# Reading a minibinder's interface with a 5-nitroimidazole resistance protein

The target is the 5-nitroimidazole antibiotic resistance protein from Dialister, possibly a single domain of it, and the binder is a 71-residue minibinder. Every structure and binding outcome here is computed, and none is measured.

Target sequence: MEMEHRPMRRKDRLVTEEGEIRRILDACGIVHLGLYDEGRIYVVPVNYSYTYEGGKLSLFFHGATAGLKRELIEKDGRAGFEMDTGEKVIPHDTNPALYTNAYMSIIGSGRISIIQGKEEKKEILTSFMKQISGKDWTITDGMLKGCEVYRLEADEFQAKRNCPGKRQ

Starting design: MEDLSDEEVLEIAKKLIYQHPDLKTVFSEEEIQNMPDDEVAFFFFNFVVPFGAFEGPYDVERLRKYLSENF

Modelled complex:
């Protein structure tokens, strides 16, 4: 018997189509990272950009060149992650069991690495700014001095959506 | 809404950058005082403002707008 893969209990909420996954990635703005520190777990919210190609998901985010987030990632790159948006209670006039939440989410795990090369950092930050703002911005060497860029490569993830239509 | 000079806007932003717990270990006070305007805005919006994103513009006018709306 194979026990390595457990199916999602609410299969009607599973999202597997690549375009739908991109819509969720575009709609969330913050990812919550679970960082590991010698038996402790810390949760840190960060803004992110992403690439999603050929089934491979990578998240990019930034931080100062010092501080707890950098220290934890440098010690151990393992991370869980979660993002969600569209949270809303969907009421039902006559049956409280039909109250539900609209939402979209992605959960997963992977490994975080620190981007080392100056030119790669500039490319990622420029792409991030273009993705978020639609504009091109100049990244100076002074900006890079105080800013680390991180890449989370997902080992696995699952996307979900509860998008109830009209309910009665 | 205060009509702050460019210099006053930048000094407020530099002060808040220096108070940031991570950035104060990266930059000395002298380095922050001598920081170019676009870098002041960059560190302010991406580290001092909660949940900052890499989003421009990074200039004194955006700093002025933010400070007037939030102070």
């Amino acid at each position: 018997m194979e026990m390595e893969h457990r199916p999602m209990r609410r299969k009607d909420r599973l999202v597997t189509e690549e375009g739908e996954i991109r819509r969720i990635l575009d709609a969330c703005g913050i990812v919550h990272l679970g960082l590991y520190d010698e038996g402790r777990i810390y949760v840190v919210p960060v803004n992110y950009s992403y690439t999603y190609e050929g089934g491979k998901l990578s998240l990019f985010f930034h931080g100062a060149t010092a501080g707890l987030k950098r220290e934890l990632i440098e010690k151990d790159g393992r991370a869980g992650f979660e993002m969600d948006t569209g949270e809303k209670v969907i009421p039902h006039d006559t049956n409280p069991a039909l109250y539900t939440n609209a939402y979209m989410s992605i959960i997963g795990s992977g490994r975080i690495s620190i981007i080392q090369g100056k030119e790669e950092k500039k490319e990622i930050l420029t792409s991030f700014m273009k993705q978020i703002s639609g504009k091109d911005w100049t990244i100076t060497d002074g900006m890079l001095k105080g800013c680390e860029v991180y890449r989370l490569e997902a080992d696995e993830f699952q996307a979900k959506r509860n998008c109830p239509g009209k309910r009665q | 809404m205060e009509d702050l000079s460019d210099e006053e806007v930048l000094e407020i932003a530099k002060k808040l950058i220096y108070q940031h717990p991570d950035l104060k270990t990266v930059f000395s006070e002298e380095e922050i005082q001598n920081m170019p305007d676009d870098e002041v805005a960059f560190f302010f919006f991406n580290f001092v403002v909660p949940f900052g994103a890499f989003e421009g513009p990074y200039d004194v006018e955006r700093l002025r707008k933010y400070l007037s709306e939030n102070f």

The binder lays its fourth helix against the target. Its Asp38, Glu39, Phe42 and Phe43 gather around target Met143, while its Phe47 reaches target Gly63, Ala64 and Cys147. On one flank, binder Asp22 and Val26 meet the target's Ala64 to Ala66 stretch, and binder Phe27 and Glu31 engage target Lys145. On the other, a binder loop carrying Phe51, Phe54, Pro57 and Tyr58 crosses largely hydrophobic surface.

Each variant is built on, and compared with, the best design so far, called the template.

## 1. F42E+F51M

Here F42E+F51M sharply lowers predicted binding. In the template, binder Phe42 rests against target Met143 and Cys147, and binder Phe51 against target Ile30 and Pro45. The variant cannot be placed reliably. Burying a carboxylate among sulfur-bearing side chains is probably costly, though either replacement could contribute.

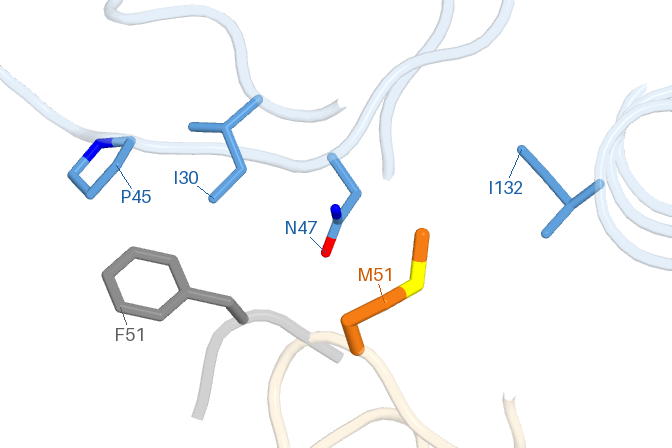
F51M, laid onto the earlier pose, with the old side chain gray, the new one orange and target Ile30, Pro45, Asn47 and Ile132 blue. Each close-up shows one of several predicted models, with close polar atoms joined by dashes; only those that persist from model to model count as bonds in the text.

## 2. F42A+F47L

By the model's reckoning, the F42A+F47L variant is a far weaker binder than the template. Both rings had touched target Cys147, and without them no dependable pose emerges. Since both replacements are nonpolar, size and shape seem to matter as well as hydrophobicity.

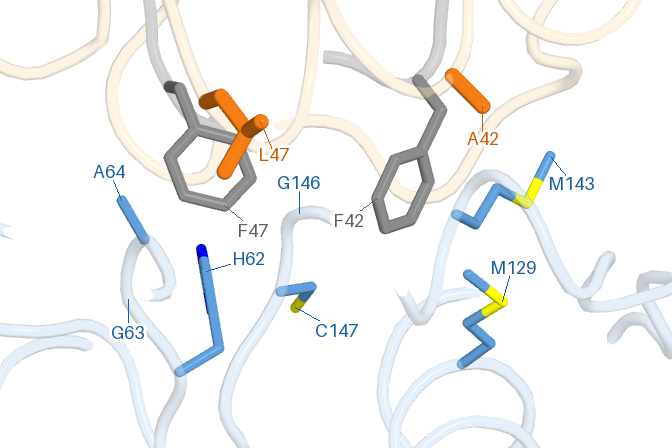
F42A+F47L, laid onto the earlier pose, near target His62, Ala64, Met143 and Cys147.

## 3. G52L+P57K

For the G52L+P57K variant, the predicted strength of binding grows greatly, and it becomes the template. Binder Gly52 had grazed target Asn47 and binder Pro57 had leaned on target Trp137, yet neither new residue holds a contact. Instead the pose shifts: binder Phe42 gains Trp137, while binder Phe51 leaves target Ile30 and Pro45. Better seating of Phe42 may explain the gain, but neither replacement can be credited alone.

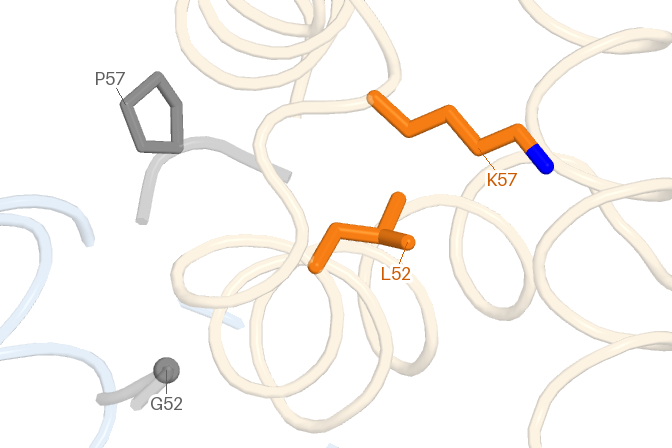
G52L+P57K, with the old binder laid onto the new pose.

## 4. L23H+F47L

L23H+F47L is predicted to render the binder far less potent at binding the target. Binder residue 23 only brushes the target either way. Binder Phe47, however, had spanned target His62, Gly63, Ala64 and Cys147, and leucine keeps only Gly63. A broad ring probably covers this strand better than a branched chain does.

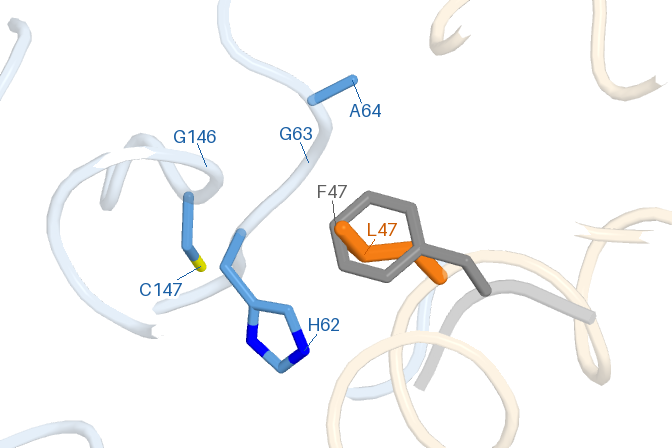
F47L beside target His62, Gly63, Ala64 and Cys147.

## 5. D38S+F42E

D38S+F42E renders the modelled binder much weaker. Binder Asp38 had touched target Met143, and binder Phe42 had nestled among target Met129, Trp137, Met143 and Cys147. Again a variant carrying Glu42 has no trustworthy pose, suggesting that this pocket resists charge.

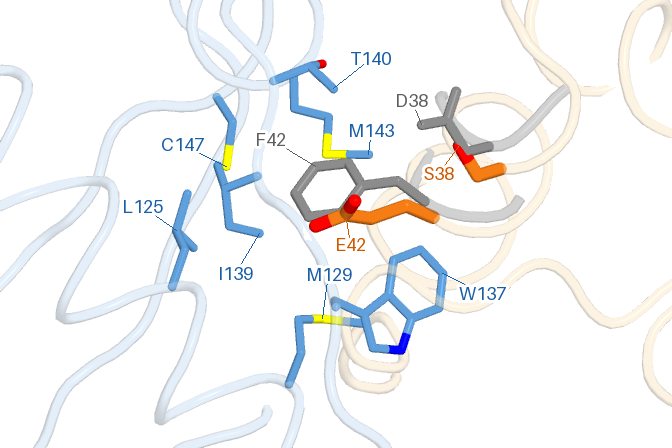
D38S+F42E, laid onto the earlier pose, near target Met129, Trp137, Met143 and Cys147.

## 6. R62D+K65R

Here R62D+K65R keeps predicted binding about steady, and the template stays. Both positions lie on the binder's fifth helix, without lasting target contact before or after, which presumably lets even a charge reversal pass.

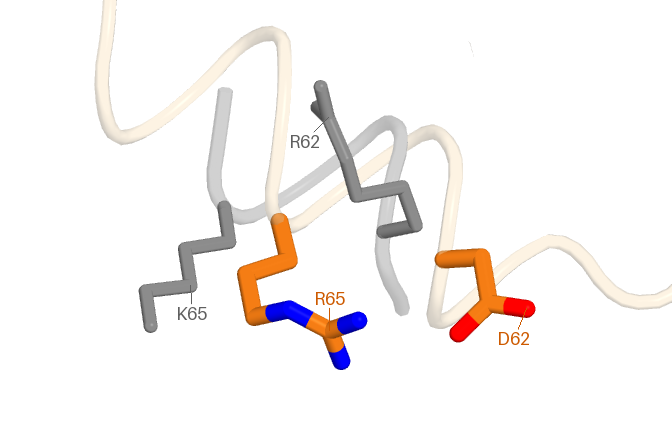
R62D+K65R, with no target residue close enough to draw.

## 7. D38L+F43I

The model reckons D38L+F43I a far weaker binder than the template. Binder Leu38 keeps target Met143 and adds Trp137, but binder Ile43 loses the ring's hold on target Met143 and Gly146. Binder Phe42 also slips off target Cys147. Glycine leaves a helix surface exposed, and a ring plausibly covers it where isoleucine falls short.

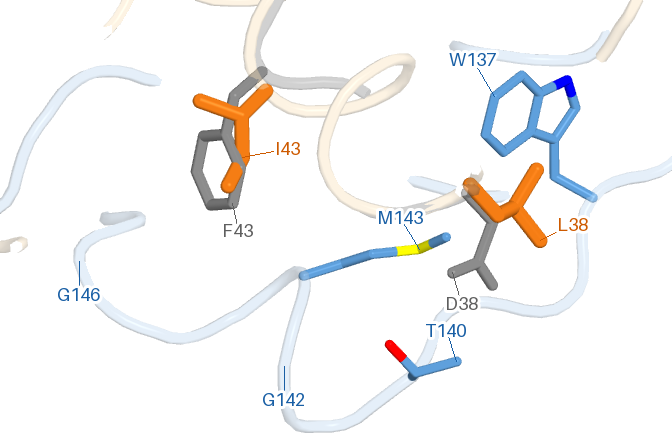
D38L+F43I beside target Trp137, Gly142, Met143 and Gly146.

## 8. Q19E+F71R

For the Q19E+F71R variant, the computed strength of binding persists, and neither replacement is kept. Binder residue 19, on the first helix, engages nothing on the target in either form. The binder's terminal Phe71 only skimmed target Lys135 and Trp137, so arginine apparently gives up little.

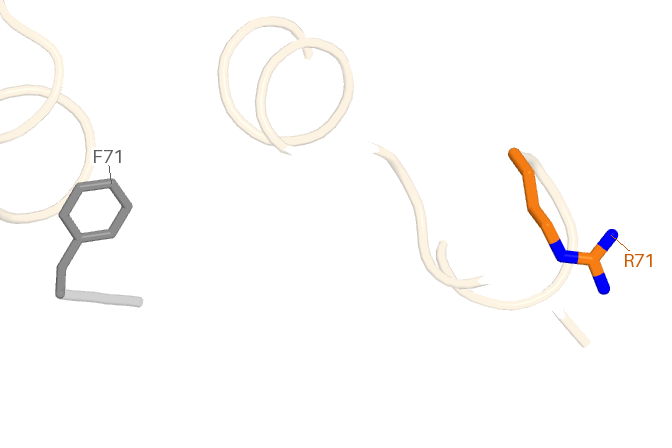
F71R, with the old binder laid onto the new pose.

## 9. E39F+E69D

E39F+E69D is expected to leave the binder much less potent than the template. Binder Phe39 still lies against target Gly142 and Met143 but cannot make glutamate's hydrogen bond to target Thr140. That loss may be the cost. New contacts, including a backbone hydrogen bond between binder Asp69 and target Lys135, do not compensate.

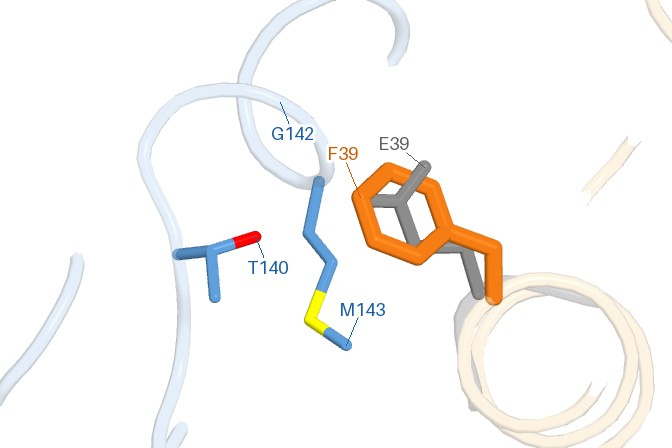
E39F beside target Thr140, Gly142 and Met143.

## 10. F42I+F47D

F42I+F47D renders the binder far less potent in the prediction. The rings that covered the target's Met143 pocket and His62 to Ala64 strand are gone, and the pose becomes uncertain. Isoleucine probably underfills the pocket, while aspartate brings charge to a surface suited to a ring.

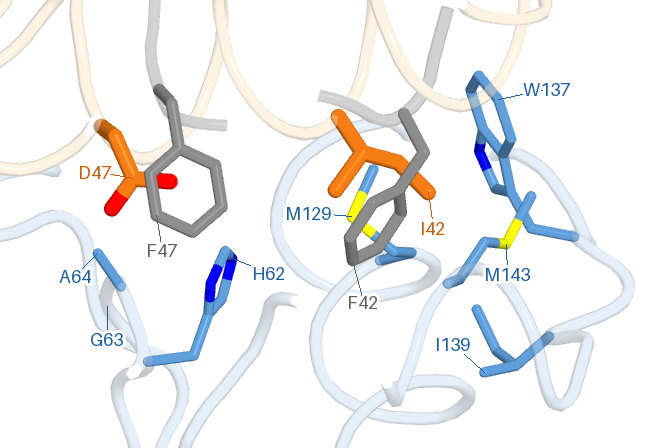
F42I+F47D near target His62, Ala64, Met129, Trp137 and Met143.

## 11. D3N+S68A

Here D3N+S68A leaves modelled binding essentially level, so the template stands. Binder residue 3, in the opening loop, has no regular target partner either way. Binder Ser68 had a backbone hydrogen bond with target Lys135 that Ala68 lacks, so this peripheral bond seems dispensable.

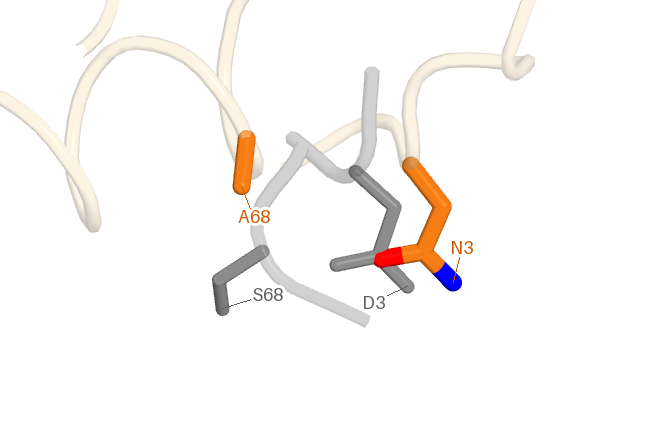
D3N+S68A, with the old binder laid onto the new pose.

## 12. T25M+F27Q

By the model's reckoning, T25M+F27Q is a weaker binder than the template. Binder Met25 meets target Ala66 more fully than threonine did, but binder Gln27 abandons the ring's contacts with target Lys145 and Gly146. A polar amide is probably a poor substitute against lysine's aliphatic stem and the neighbouring backbone.

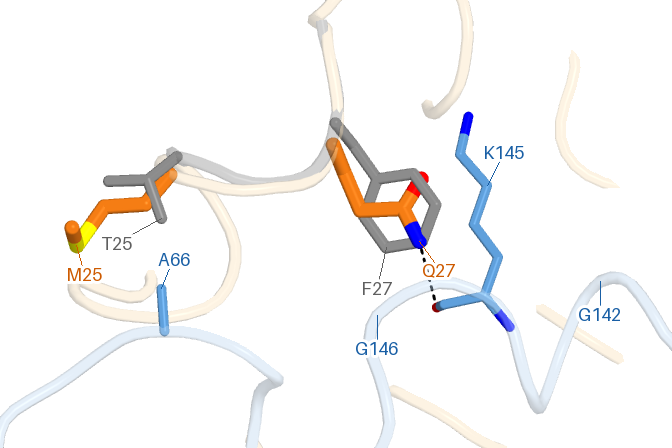
T25M+F27Q beside target Ala66, Lys145 and Gly146.

## 13. F51P+L52G

With F51P+L52G, predicted binding strength grows, and both replacements carry forward. Neither binder loop position had a stable contact in the template. Now Pro51 sits against target Pro45 and Val46, and the restored Gly52 makes a backbone hydrogen bond with target Asn47. Binder Phe54 also gains target Ile132 and Ser133. Rigid proline beside flexible glycine may let the loop turn closer to the target.

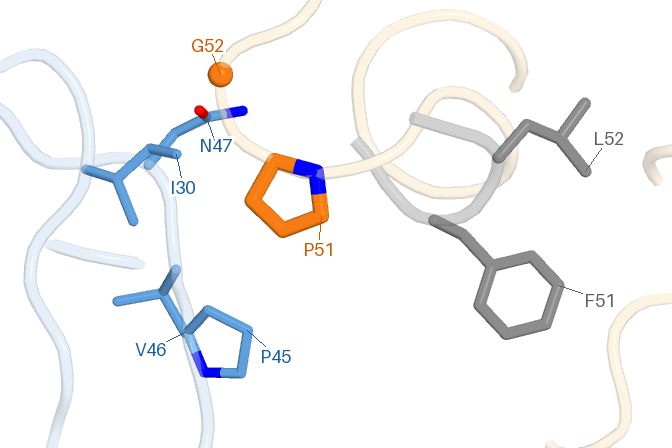
F51P+L52G near target Pro45, Val46 and Asn47, with the old binder laid onto the new pose.

## 14. F43T+P51I

F43T+P51I is predicted to make the binder far less potent than the template. Binder Thr43 loses target Gly142, Met143 and Gly146, binder Ile51 loses target Pro45 and Val46, and the bond to target Asn47 disappears. Both sites suffer, though the result again fits a preference for a ring at 43.

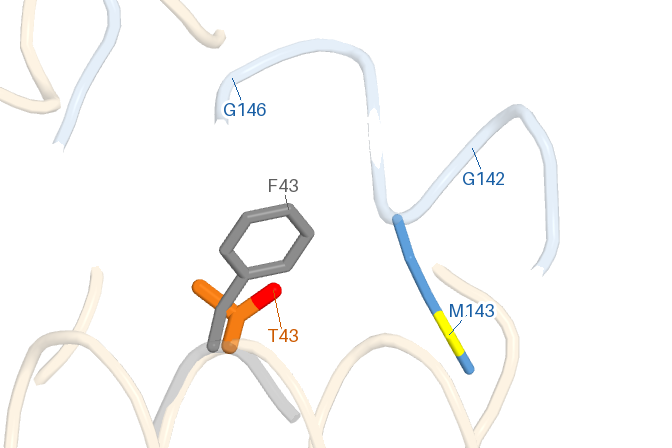
F43T beside target Gly142, Met143 and Gly146.

## 15. D22E+N46V

D22E+N46V renders the modelled binder less potent. Binder Glu22 trades aspartate's fit against target Ala64 and Ala66 for a hydrogen bond to the Ala64 backbone and a salt bridge with target Lys69. Binder Val46 touches target His62 and Met129 but loses asparagine's hydrogen bond to His62. These mixed changes do not clearly explain the decline.

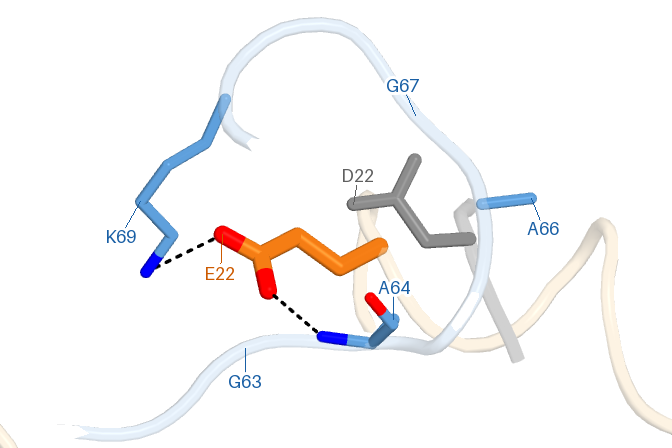
D22E beside target Ala64, Ala66 and Lys69.

## 16. T25K+A41L

Here T25K+A41L raises predicted binding and becomes the template. Binder Lys25 settles against target Ala66, which threonine scarcely reached, perhaps thanks to its longer stem. Binder Leu41, like alanine, only grazes target Trp137. Binder Val26 gains target Thr65, and binder Tyr58 gains target Ile132 and Ser133, so the benefit may be distributed.

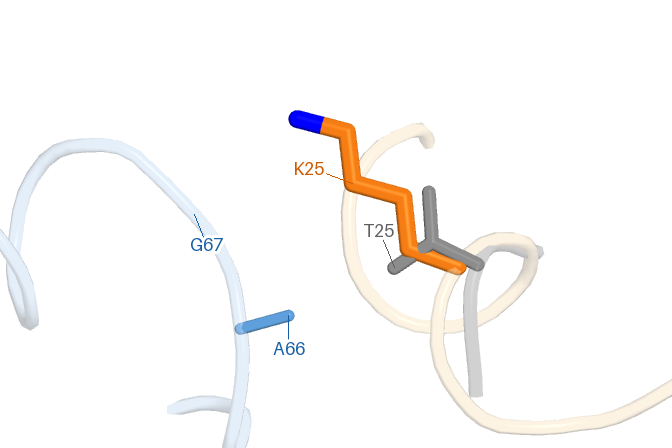
T25K beside target Ala66 and Gly67.

## 17. Y58Q+R62D

By the model's reckoning, Y58Q+R62D is a stronger binder than the template, and it is kept. Binder Gln58 retains target Ser133 and Trp137 but releases Met129 and Ile132, while binder residue 62 remains unengaged. Elsewhere, binder Phe42 gains target Leu125, binder Lys57 forms a backbone hydrogen bond with target Lys135, and binder Asn46 exchanges its bond to target His62 for contact with Met129. The smaller residue at 58 may permit this settling, though it is never tested alone.

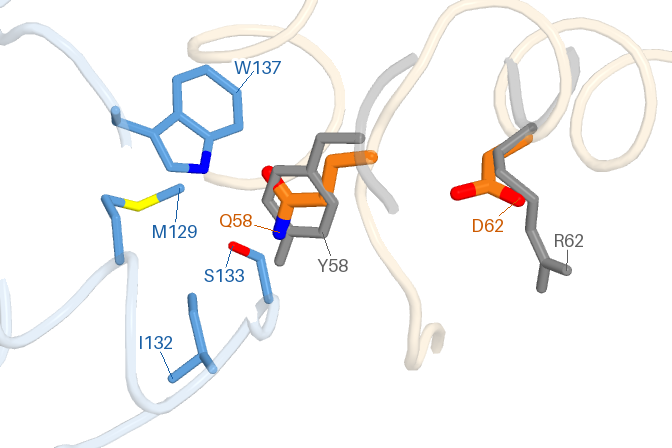
Y58Q+R62D, with target Met129, Ile132, Ser133 and Trp137.

## The final design

Variant 17 is the best overall, predicted to bind far more strongly than the start. It carries T25K+A41L+F51P+P57K+Y58Q+R62D, with position 52 back at glycine.

Final sequence: MEDLSDEEVLEIAKKLIYQHPDLKKVFSEEEIQNMPDDEVLFFFFNFVVPPGAFEGKQDVEDLRKYLSENF

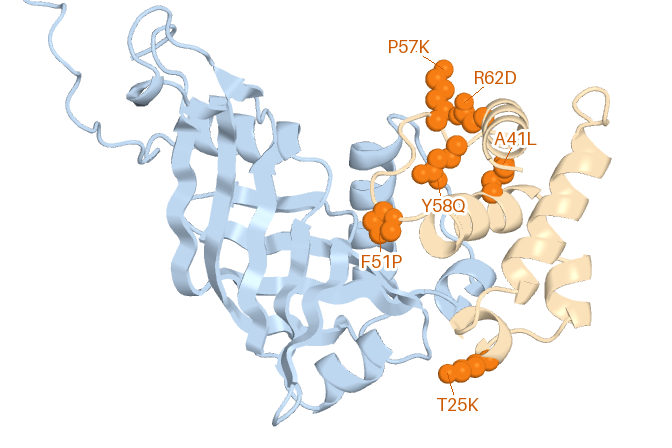
The final complex, target pale blue and binder pale orange, with side chains that differ from the start as orange spheres.

## What this target wants

The predictions favor an aromatic face on the binder's fourth helix: Phe42 in the target pocket of Leu125, Met129, Trp137, Met143 and Cys147, Phe43 over target Gly142 and Gly146, and Phe47 across target His62 to Ala64. Every variant putting a smaller, branched or acidic residue at these positions fares far worse, although replacements always come in pairs.

Around that core, the predictions favor a ring at binder position 27, a hydrogen-bonding glutamate at 39, the short aspartate at 22 and lysine at 25. In the binder's loop, they favor Pro51 and Gly52 against target Pro45 to Asn47, followed by polar Lys57 and Gln58. Peripheral positions such as 3, 19, 65, 68 and 71 appear tolerant. What the predictions discourage is giving up a core ring or the bond to target Thr140 in exchange for added contacts at the rim.